The target is an SCP2 domain-containing protein from Desulfuromonadia.

Target sequence: MVEKIFATLEQHYQPGCVNEPVTFYFSIGAVKRTVFLQKDACRVELGRTVAEADCVCKMEENFFLKIWNDGYRPGLKDFLSGAIKSNDPQRLKLFLAAFGKGE

Starting nanobody, numbered sequentially along the chain: EVQLVESGGGLVQAGGSLRLSCAASGSIYRNTVRRWYRQAPGKQRELVASIGSRGFTIYVDSVKGRFTISRDNAENTLYLQMNSLKPEDTAVYYCWDLPFDEEFPEYWGQGTQVTVSS

Computed backbone of the complex, before any changes:
């Protein structure tokens, strides 16, 4: 479940993946989370707690689980169809790598 | 709410160039995805190019190397530089904006005609 993944996310952060603070906003079905990555720490907040995160990702729960559990990586067709909406797909790759989901 | 106004279309001979502009106004978000689409007579609207707020770009194969999408965030303007134009590029070109507001609304411009003569 997506809610459980974000609830334990801080415990799985790999420090050193970012040199400057980066903020993410995830809208995954009903699950809304703001994630702050810093060099040495990760913090997760419920809902949208910043006006404009550096990277925003919107998708349904099953699509996120394909990425997180199954290693699926969004391609052009997914952005065109709207299965995933993001302003910065490269930062989504950074996020995944920061939690051991990199390729 | 966002309003999009395209300009720069026109008639040009094959091999020529045009630069399209799309001015955005209203409730402007910095974290947006912006795109150019086009629709030729009798065809479905198709993607031409897409650019994210951090400069990530996508081009369809038919325009790669000939078209360049760019954005000026300070002026809230999207551009499409079209070089080496072909008659097959003849279409109405549309500006598209997806601000990452909570509702993720999509906005369209009214379109600008590009006609490439042989």

Every structure and outcome here is a computed prediction, and none is a laboratory measurement.

Problem: The starting nanobody is the template, the best design so far. Evaluate the effect of E102D on its affinity for the target.

Solution: Predicted affinity shows no discernible change. In CDR3, E102 only grazes target R48, whereas the shorter D102 forms a salt bridge with it. Binder E106 also pairs with target K85. These new charge pairs bring no evident advantage, and the template stays.

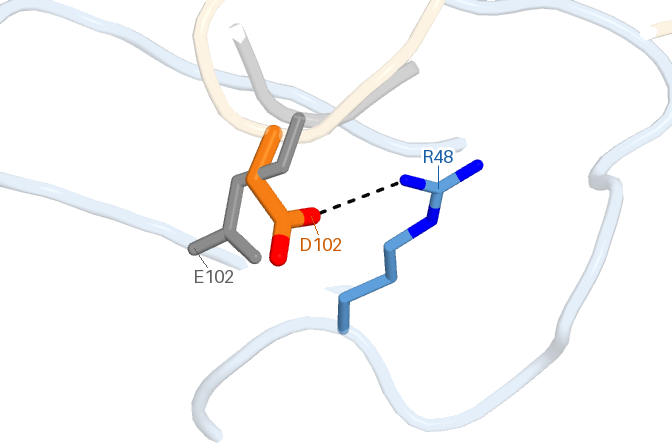
E102D is shown near R48, with the old side chain gray, the new one orange and target residues blue. In every panel, a dashed line is a polar contact in that particular model; the description keeps to bonds found in a majority of the models.

Problem: Would R54E/F100P be a gain or a loss for binding?

Solution: Neither, by prediction. In CDR2, R54 rests against target D88 but lies near the like-charged R91, with which E54 forms a salt bridge. In CDR3, F100 touches target V56, K85, S86 and N87, and its backbone hydrogen-bonds to R48. Proline keeps just V56 and N87. Contacts also shift elsewhere, so gains may offset losses, but the mutations cannot be judged separately. Neither is kept.

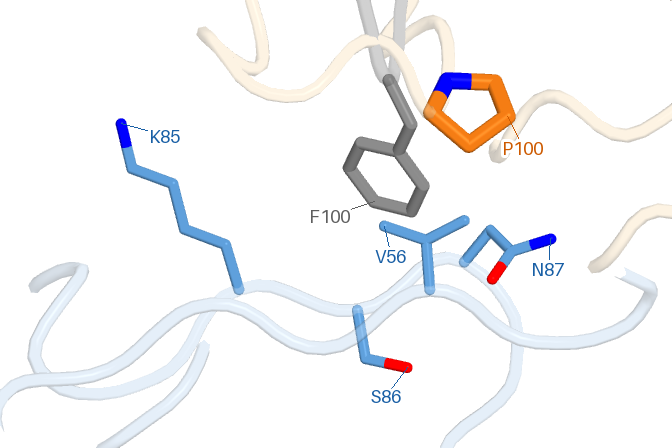
F100P is shown with target V56, K85, S86 and N87.

Problem: Is the F100Y mutant worth pursuing for binding?

Solution: No, it is predicted to bind worse, and it finds no reliable placement on the target. Tyrosine adds only a hydroxyl to the ring that lies against target V56 and the K85 to N87 loop. The site may lack room or a partner for that polar group.

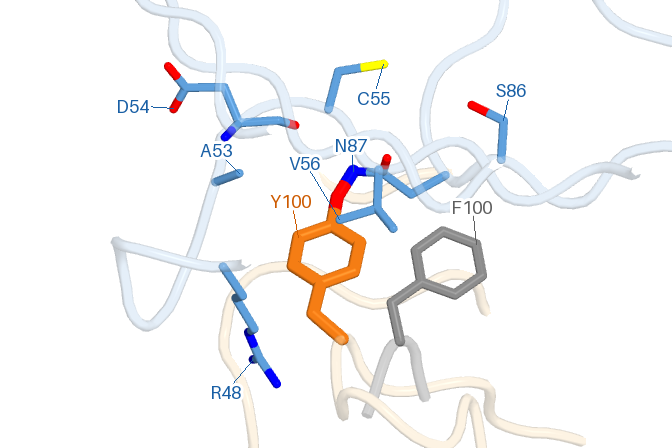
F100Y is shown among target residues including R48, V56, S86 and N87.

Problem: Following N31H, how does the binder compare with the template?

Solution: It is expected to bind worse. N31, in CDR1, hydrogen-bonds to target N87 and the backbone of A53, while its own backbone bonds to E52. With histidine the binding arrangement becomes uncertain. A bulkier ring probably cannot reproduce the small amide's geometry between these target loops.

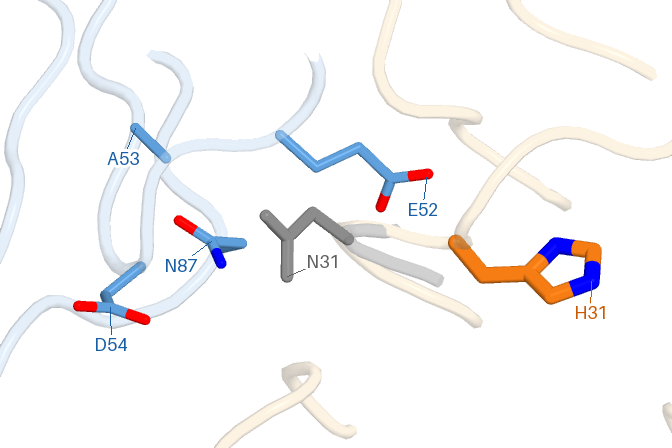
N31H, laid onto the template's pose, is shown with target E52, A53, D54 and N87.

Problem: Rate L98E as a modification to binding.

Solution: Harmful, most likely, according to the prediction. L98 in CDR3 lies against target K85, and the glutamate mutant has no dependable pose. An acid beside a lysine sounds attractive, but lysine also has a long hydrocarbon stem, which may be what leucine uses.

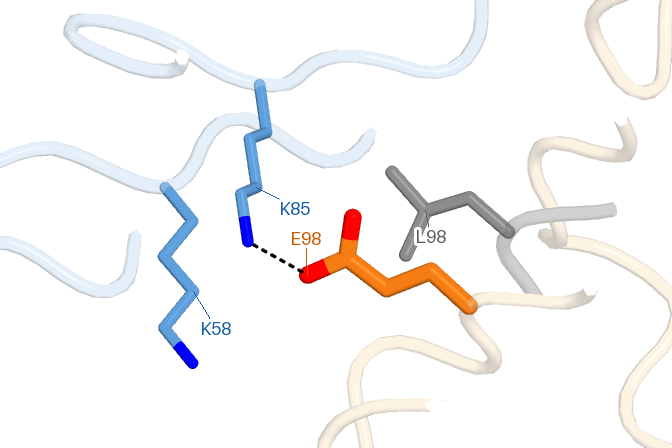
L98E is shown with target K58 and K85.

Problem: How does T32S/R54V affect recognition of the target?

Solution: Modelled recognition looks essentially the same. T32 in CDR1 has no consistent contact, and S32 merely brushes target N87. V54 still touches target D88 without placing a positive charge near R91, while binder R30 loses its contact with target E52. In this setting the arginine appears replaceable, but nothing is gained and the template stays.

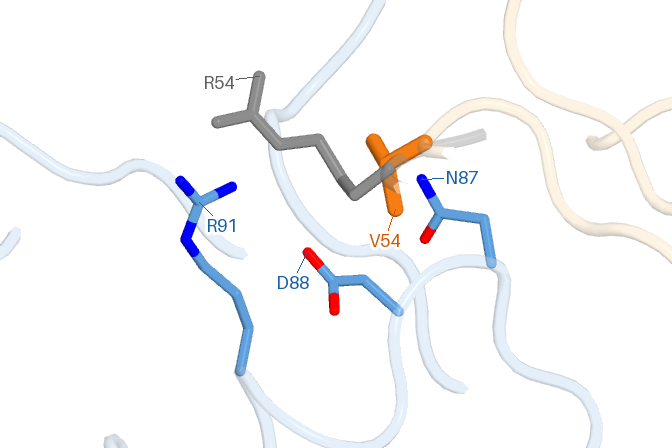
R54V is shown with target N87, D88 and R91.

Problem: Evaluate the effect of F104Y/E106K on affinity.

Solution: Predicted affinity decreases, and the mutant cannot be placed with confidence. In CDR3, F104 covers target strand residues S27, V56 and K58, while E106 just reaches target K85. The added hydroxyl may fit poorly, or the new lysine may repel K85. Either or both could be responsible.

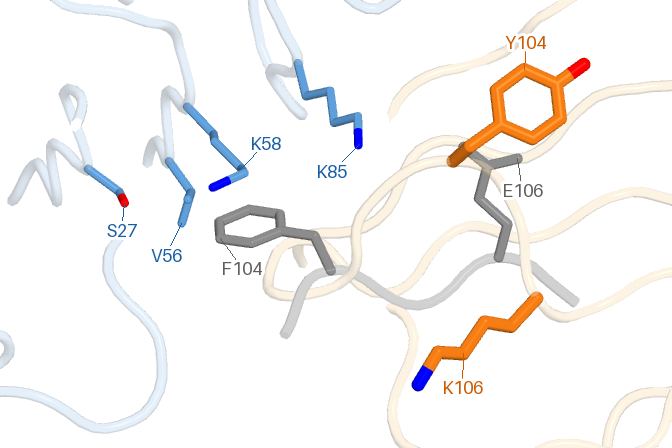
F104Y/E106K, laid onto the template's pose, is shown with target S27, V56, K58 and K85.

Problem: Would F100E/E106Y be a gain or a loss for binding?

Solution: A predicted loss, with no well-defined complex. The ring against target V56 becomes a charged group, and the acid near target K85 becomes an aromatic ring. Shielding a carboxylate from water is costly, which makes E100 a plausible cause, although this pair does not isolate it.

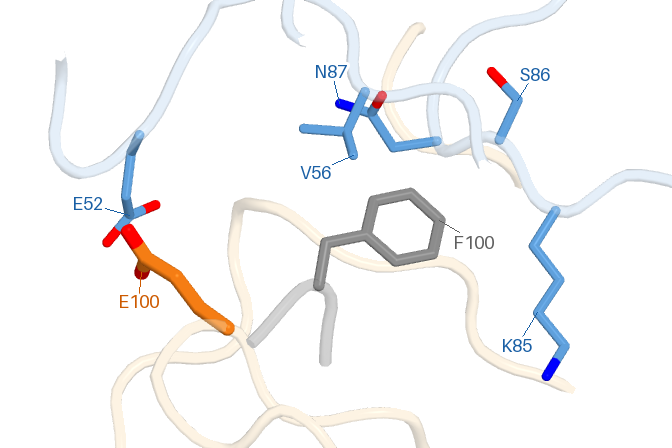
F100E, laid onto the template's pose, is shown with target E52, V56, K85, S86 and N87.

Problem: Is the N31L mutant worth pursuing for binding?

Solution: No, its computed binding is worse and its pose is unresolved. Leucine is close to asparagine in size but has no side-chain groups to hydrogen-bond with target A53 or N87. Together with N31H, this suggests that the position needs both a compact shape and polarity.

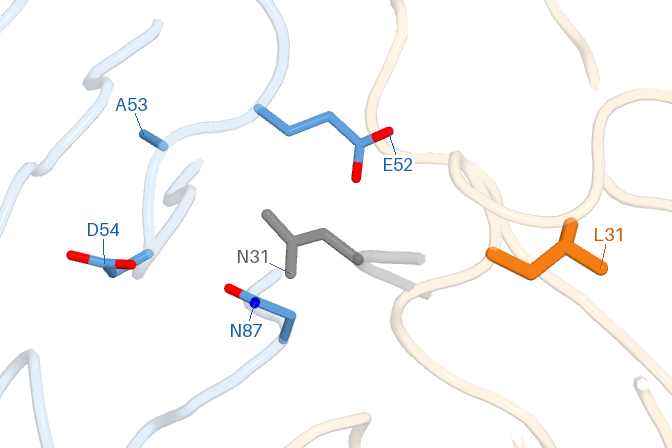
N31L, laid onto the template's pose, is shown with target E52, A53, D54 and N87.

Problem: Following S53A, how does the binder compare with the template?

Solution: It is predicted to bind worse. S53 in CDR2 hydrogen-bonds to target N87, and alanine removes its hydroxyl. That small deletion leaves no convincing pose, which suggests that the bond helps anchor CDR2.

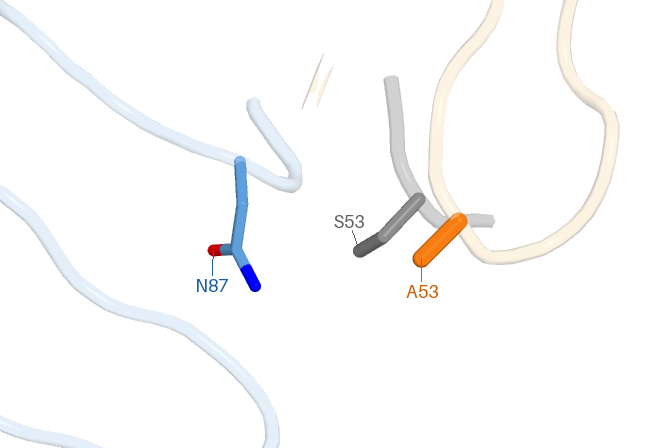
S53A is shown with target N87.

Problem: Rate F100D as a modification to binding.

Solution: Probably harmful, since predicted binding falls and the placement becomes unreliable. Aspartate is short and charged, a poor substitute for a ring spanning target V56 and the K85 to N87 loop. Tyrosine, glutamate and aspartate all add polarity here, whereas proline, tolerated alongside R54E, is nonpolar.

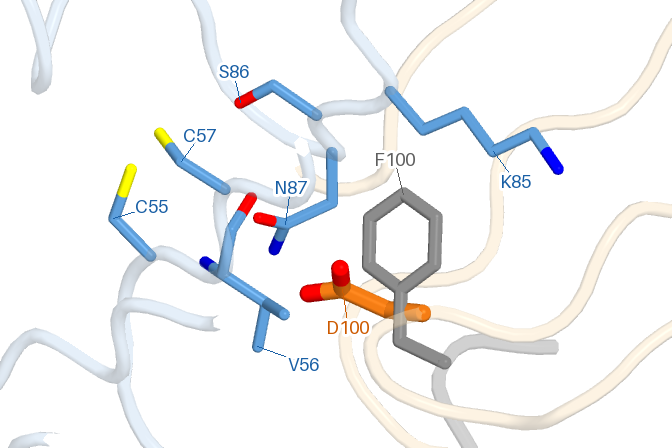
F100D, laid onto the template's pose, is shown with target residues including V56, K85, S86 and N87.

Problem: What does Y29Q/N31H do to recognition of the target?

Solution: Recognition is expected to suffer. In CDR1, Y29 makes only glancing contact with target E52, while N31 supplies hydrogen bonds. The mutant settles into no clear arrangement. N31H alone is already unfavorable, so Q29 offers no evident rescue, and its own effect is unknown.

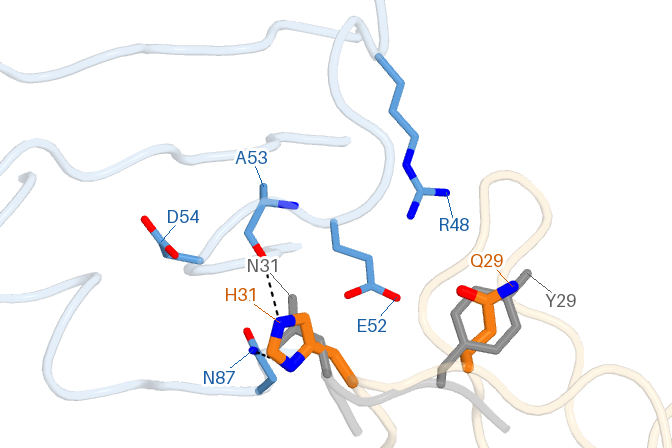
Y29Q/N31H is shown with target R48, E52, A53, D54 and N87.

Problem: Evaluate the effect of G52F/R54K on affinity.

Solution: Predicted affinity increases greatly. G52 in CDR2 has no side chain and scarcely meets target N87. F52 reaches target F79, N87 and P89, apparently filling unused space with a hydrophobic ring. K54 loses arginine's contact with target D88 and remains near the like-charged R91.

Binder S53 gains a hydrogen bond to the backbone of target N87, and binder Y29 and N31 settle against target E52. Some contacts go, including binder N31's hydrogen bond to N87 and binder F56's contact with P89. The ring is the likelier source of the gain, though this mutant alone cannot establish that. G52F/R54K becomes the template.

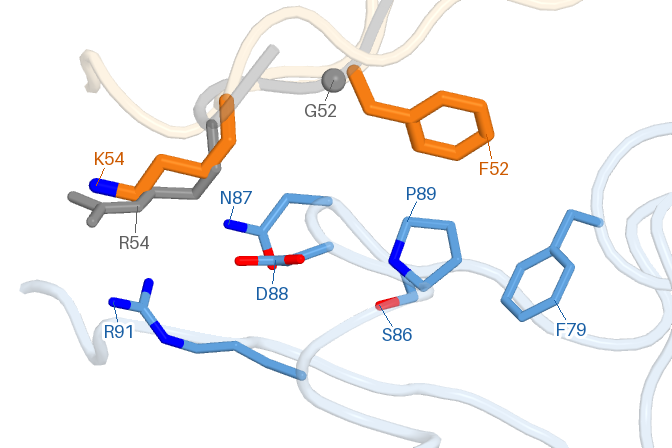
G52F/R54K is shown with target F79, S86, N87, D88, P89 and R91.

Problem: Would K54D be a gain or a loss for binding?

Solution: A large predicted loss. Aspartate removes the positive charge near target R91 but puts a negative one against D88. Binder Y29, R30 and N31 also lose contacts with target E52. Glutamate, tolerated earlier alongside F100P, reaches R91, so the trouble may be a short acid held beside D88.

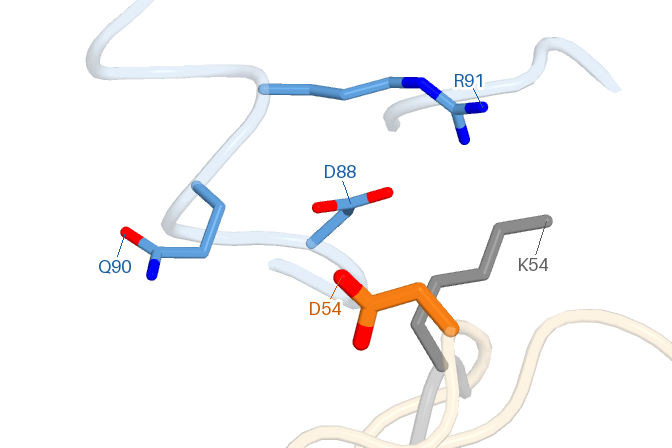
K54D is shown with target D88, Q90 and R91.

Problem: With F52 in the template, is F100Y worth pursuing for binding?

Solution: No, it is predicted to bind far worse. F100 makes the same contacts as before, including target V56 and N87, and tyrosine again leaves the pose in doubt. The added CDR2 contacts do not appear to compensate for a hydroxyl here.

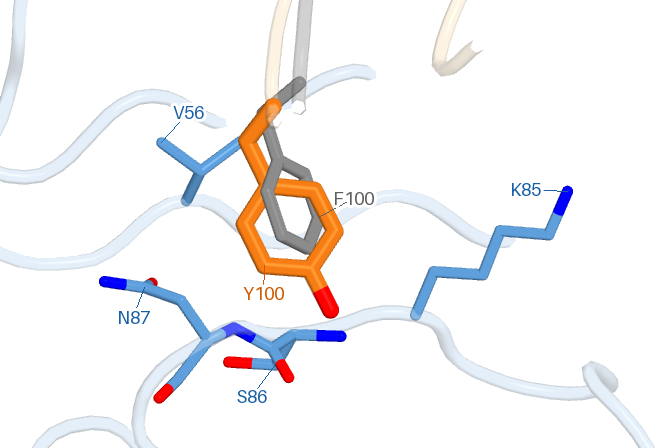
F100Y is shown with target V56, K85, S86 and N87.

Problem: Following F104N, how does the binder compare with the template?

Solution: Its modelled binding is much worse. The small, polar N104 holds none of the ring's contacts with target S27, V56 and K58. Further away, binder N31 loses its hold on target E52, and binder F52 parts from target F79. Covering these strands may therefore steady the whole interface.

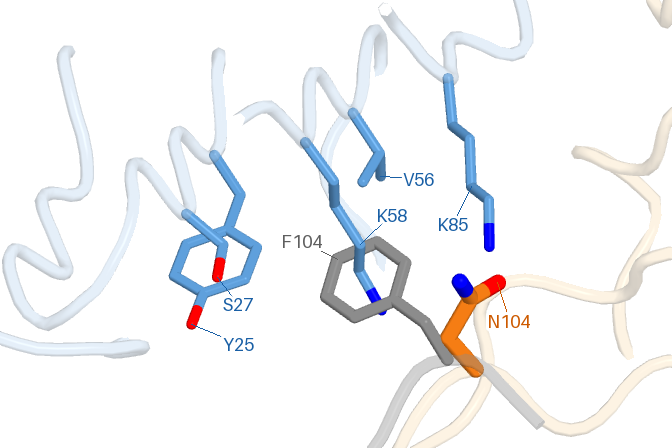
F104N is shown with target Y25, S27, V56, K58 and K85.

Problem: Rate K54R as a modification to binding.

Solution: Most likely beneficial, with a large predicted gain. K54 offers only a like charge near target R91. Arginine shares that drawback, but lies against both D88 and R91 and forms a salt bridge with D88. Its broad, flat guanidinium group probably suits this spot better.

This mutant becomes the template. It differs from the starting nanobody only by G52F, which isolates that mutation as a large predicted improvement.

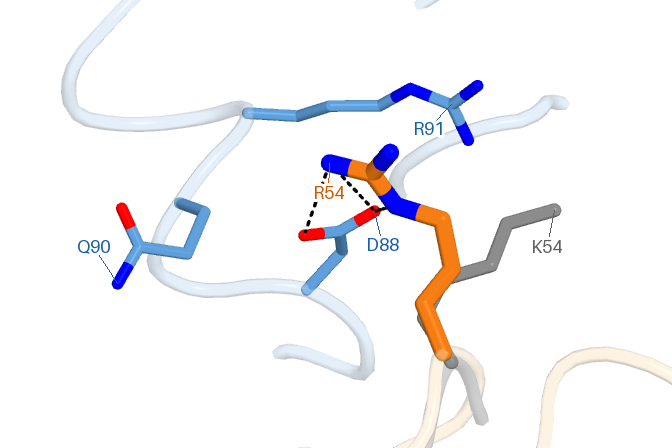
K54R is shown with target D88, Q90 and R91.

Problem: How does F52T/P105D affect recognition of the target?

Solution: Predicted recognition suffers badly. T52 keeps contact with target N87 but no longer reaches F79 or P89. In CDR3, neither P105 nor D105 touches the target consistently. Binder D101 gains a backbone hydrogen bond to target R48, but binder N31 loses contacts with E52, and binder S53 loses its backbone-to-backbone bond with N87. Losing the ring is the likely cause, although replacing proline could also change the shape of CDR3. The template stays.

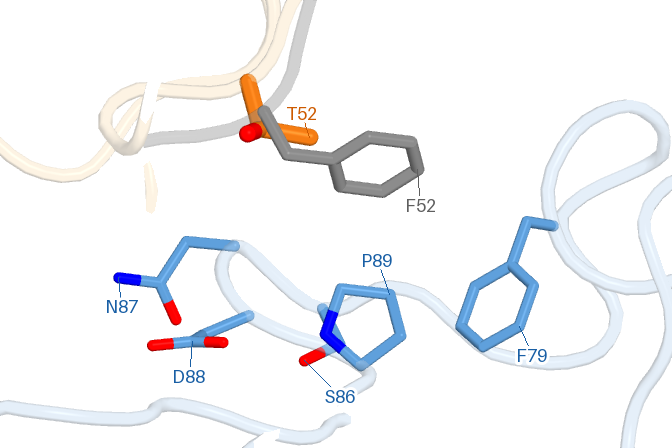
F52T is shown with target F79, S86, N87, D88 and P89.

The best design overall carries G52F alone. It is predicted to bind far better than the starting nanobody, with a confidently modelled interface.

Final sequence: EVQLVESGGGLVQAGGSLRLSCAASGSIYRNTVRRWYRQAPGKQRELVASIFSRGFTIYVDSVKGRFTISRDNAENTLYLQMNSLKPEDTAVYYCWDLPFDEEFPEYWGQGTQVTVSS

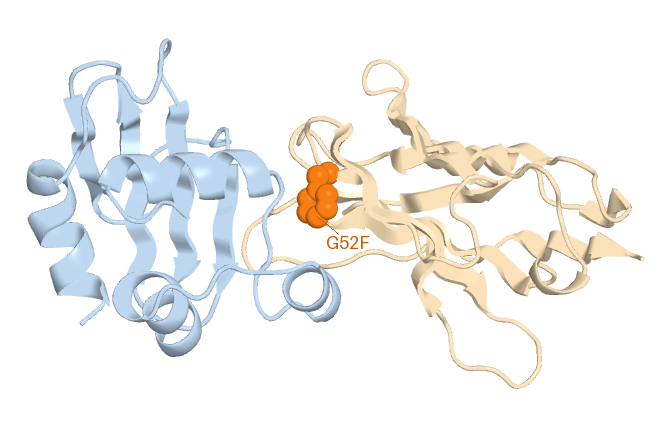
The final complex shows the target in pale blue, the binder in pale orange and the side chain that differs from the start as orange spheres.

The predictions favor a binder that surrounds target N87 with close hydrogen bonds and nonpolar rings. Phenylalanine is favored at binder position 52 against target F79 and P89, at 100 against V56 and the K85 to N87 loop, and at 104 across S27, V56 and K58. Small polar residues are favored between them, with binder N31 bonding to target E52 and A53, and binder S53 to N87. Binder L98 suits target K85, and with F52 present, arginine at 54 is preferred for its salt bridge to target D88.

The predictions argue against a hydroxyl or an acid at binder position 100, glutamate at 98, aspartate at 54, shrinking the rings at 52 or 104, and replacing N31 or S53 with side chains that cannot match their hydrogen bonds. An extra salt bridge from position 102 brings no predicted benefit, while filling the space beside target F79 and P89 brings a large one.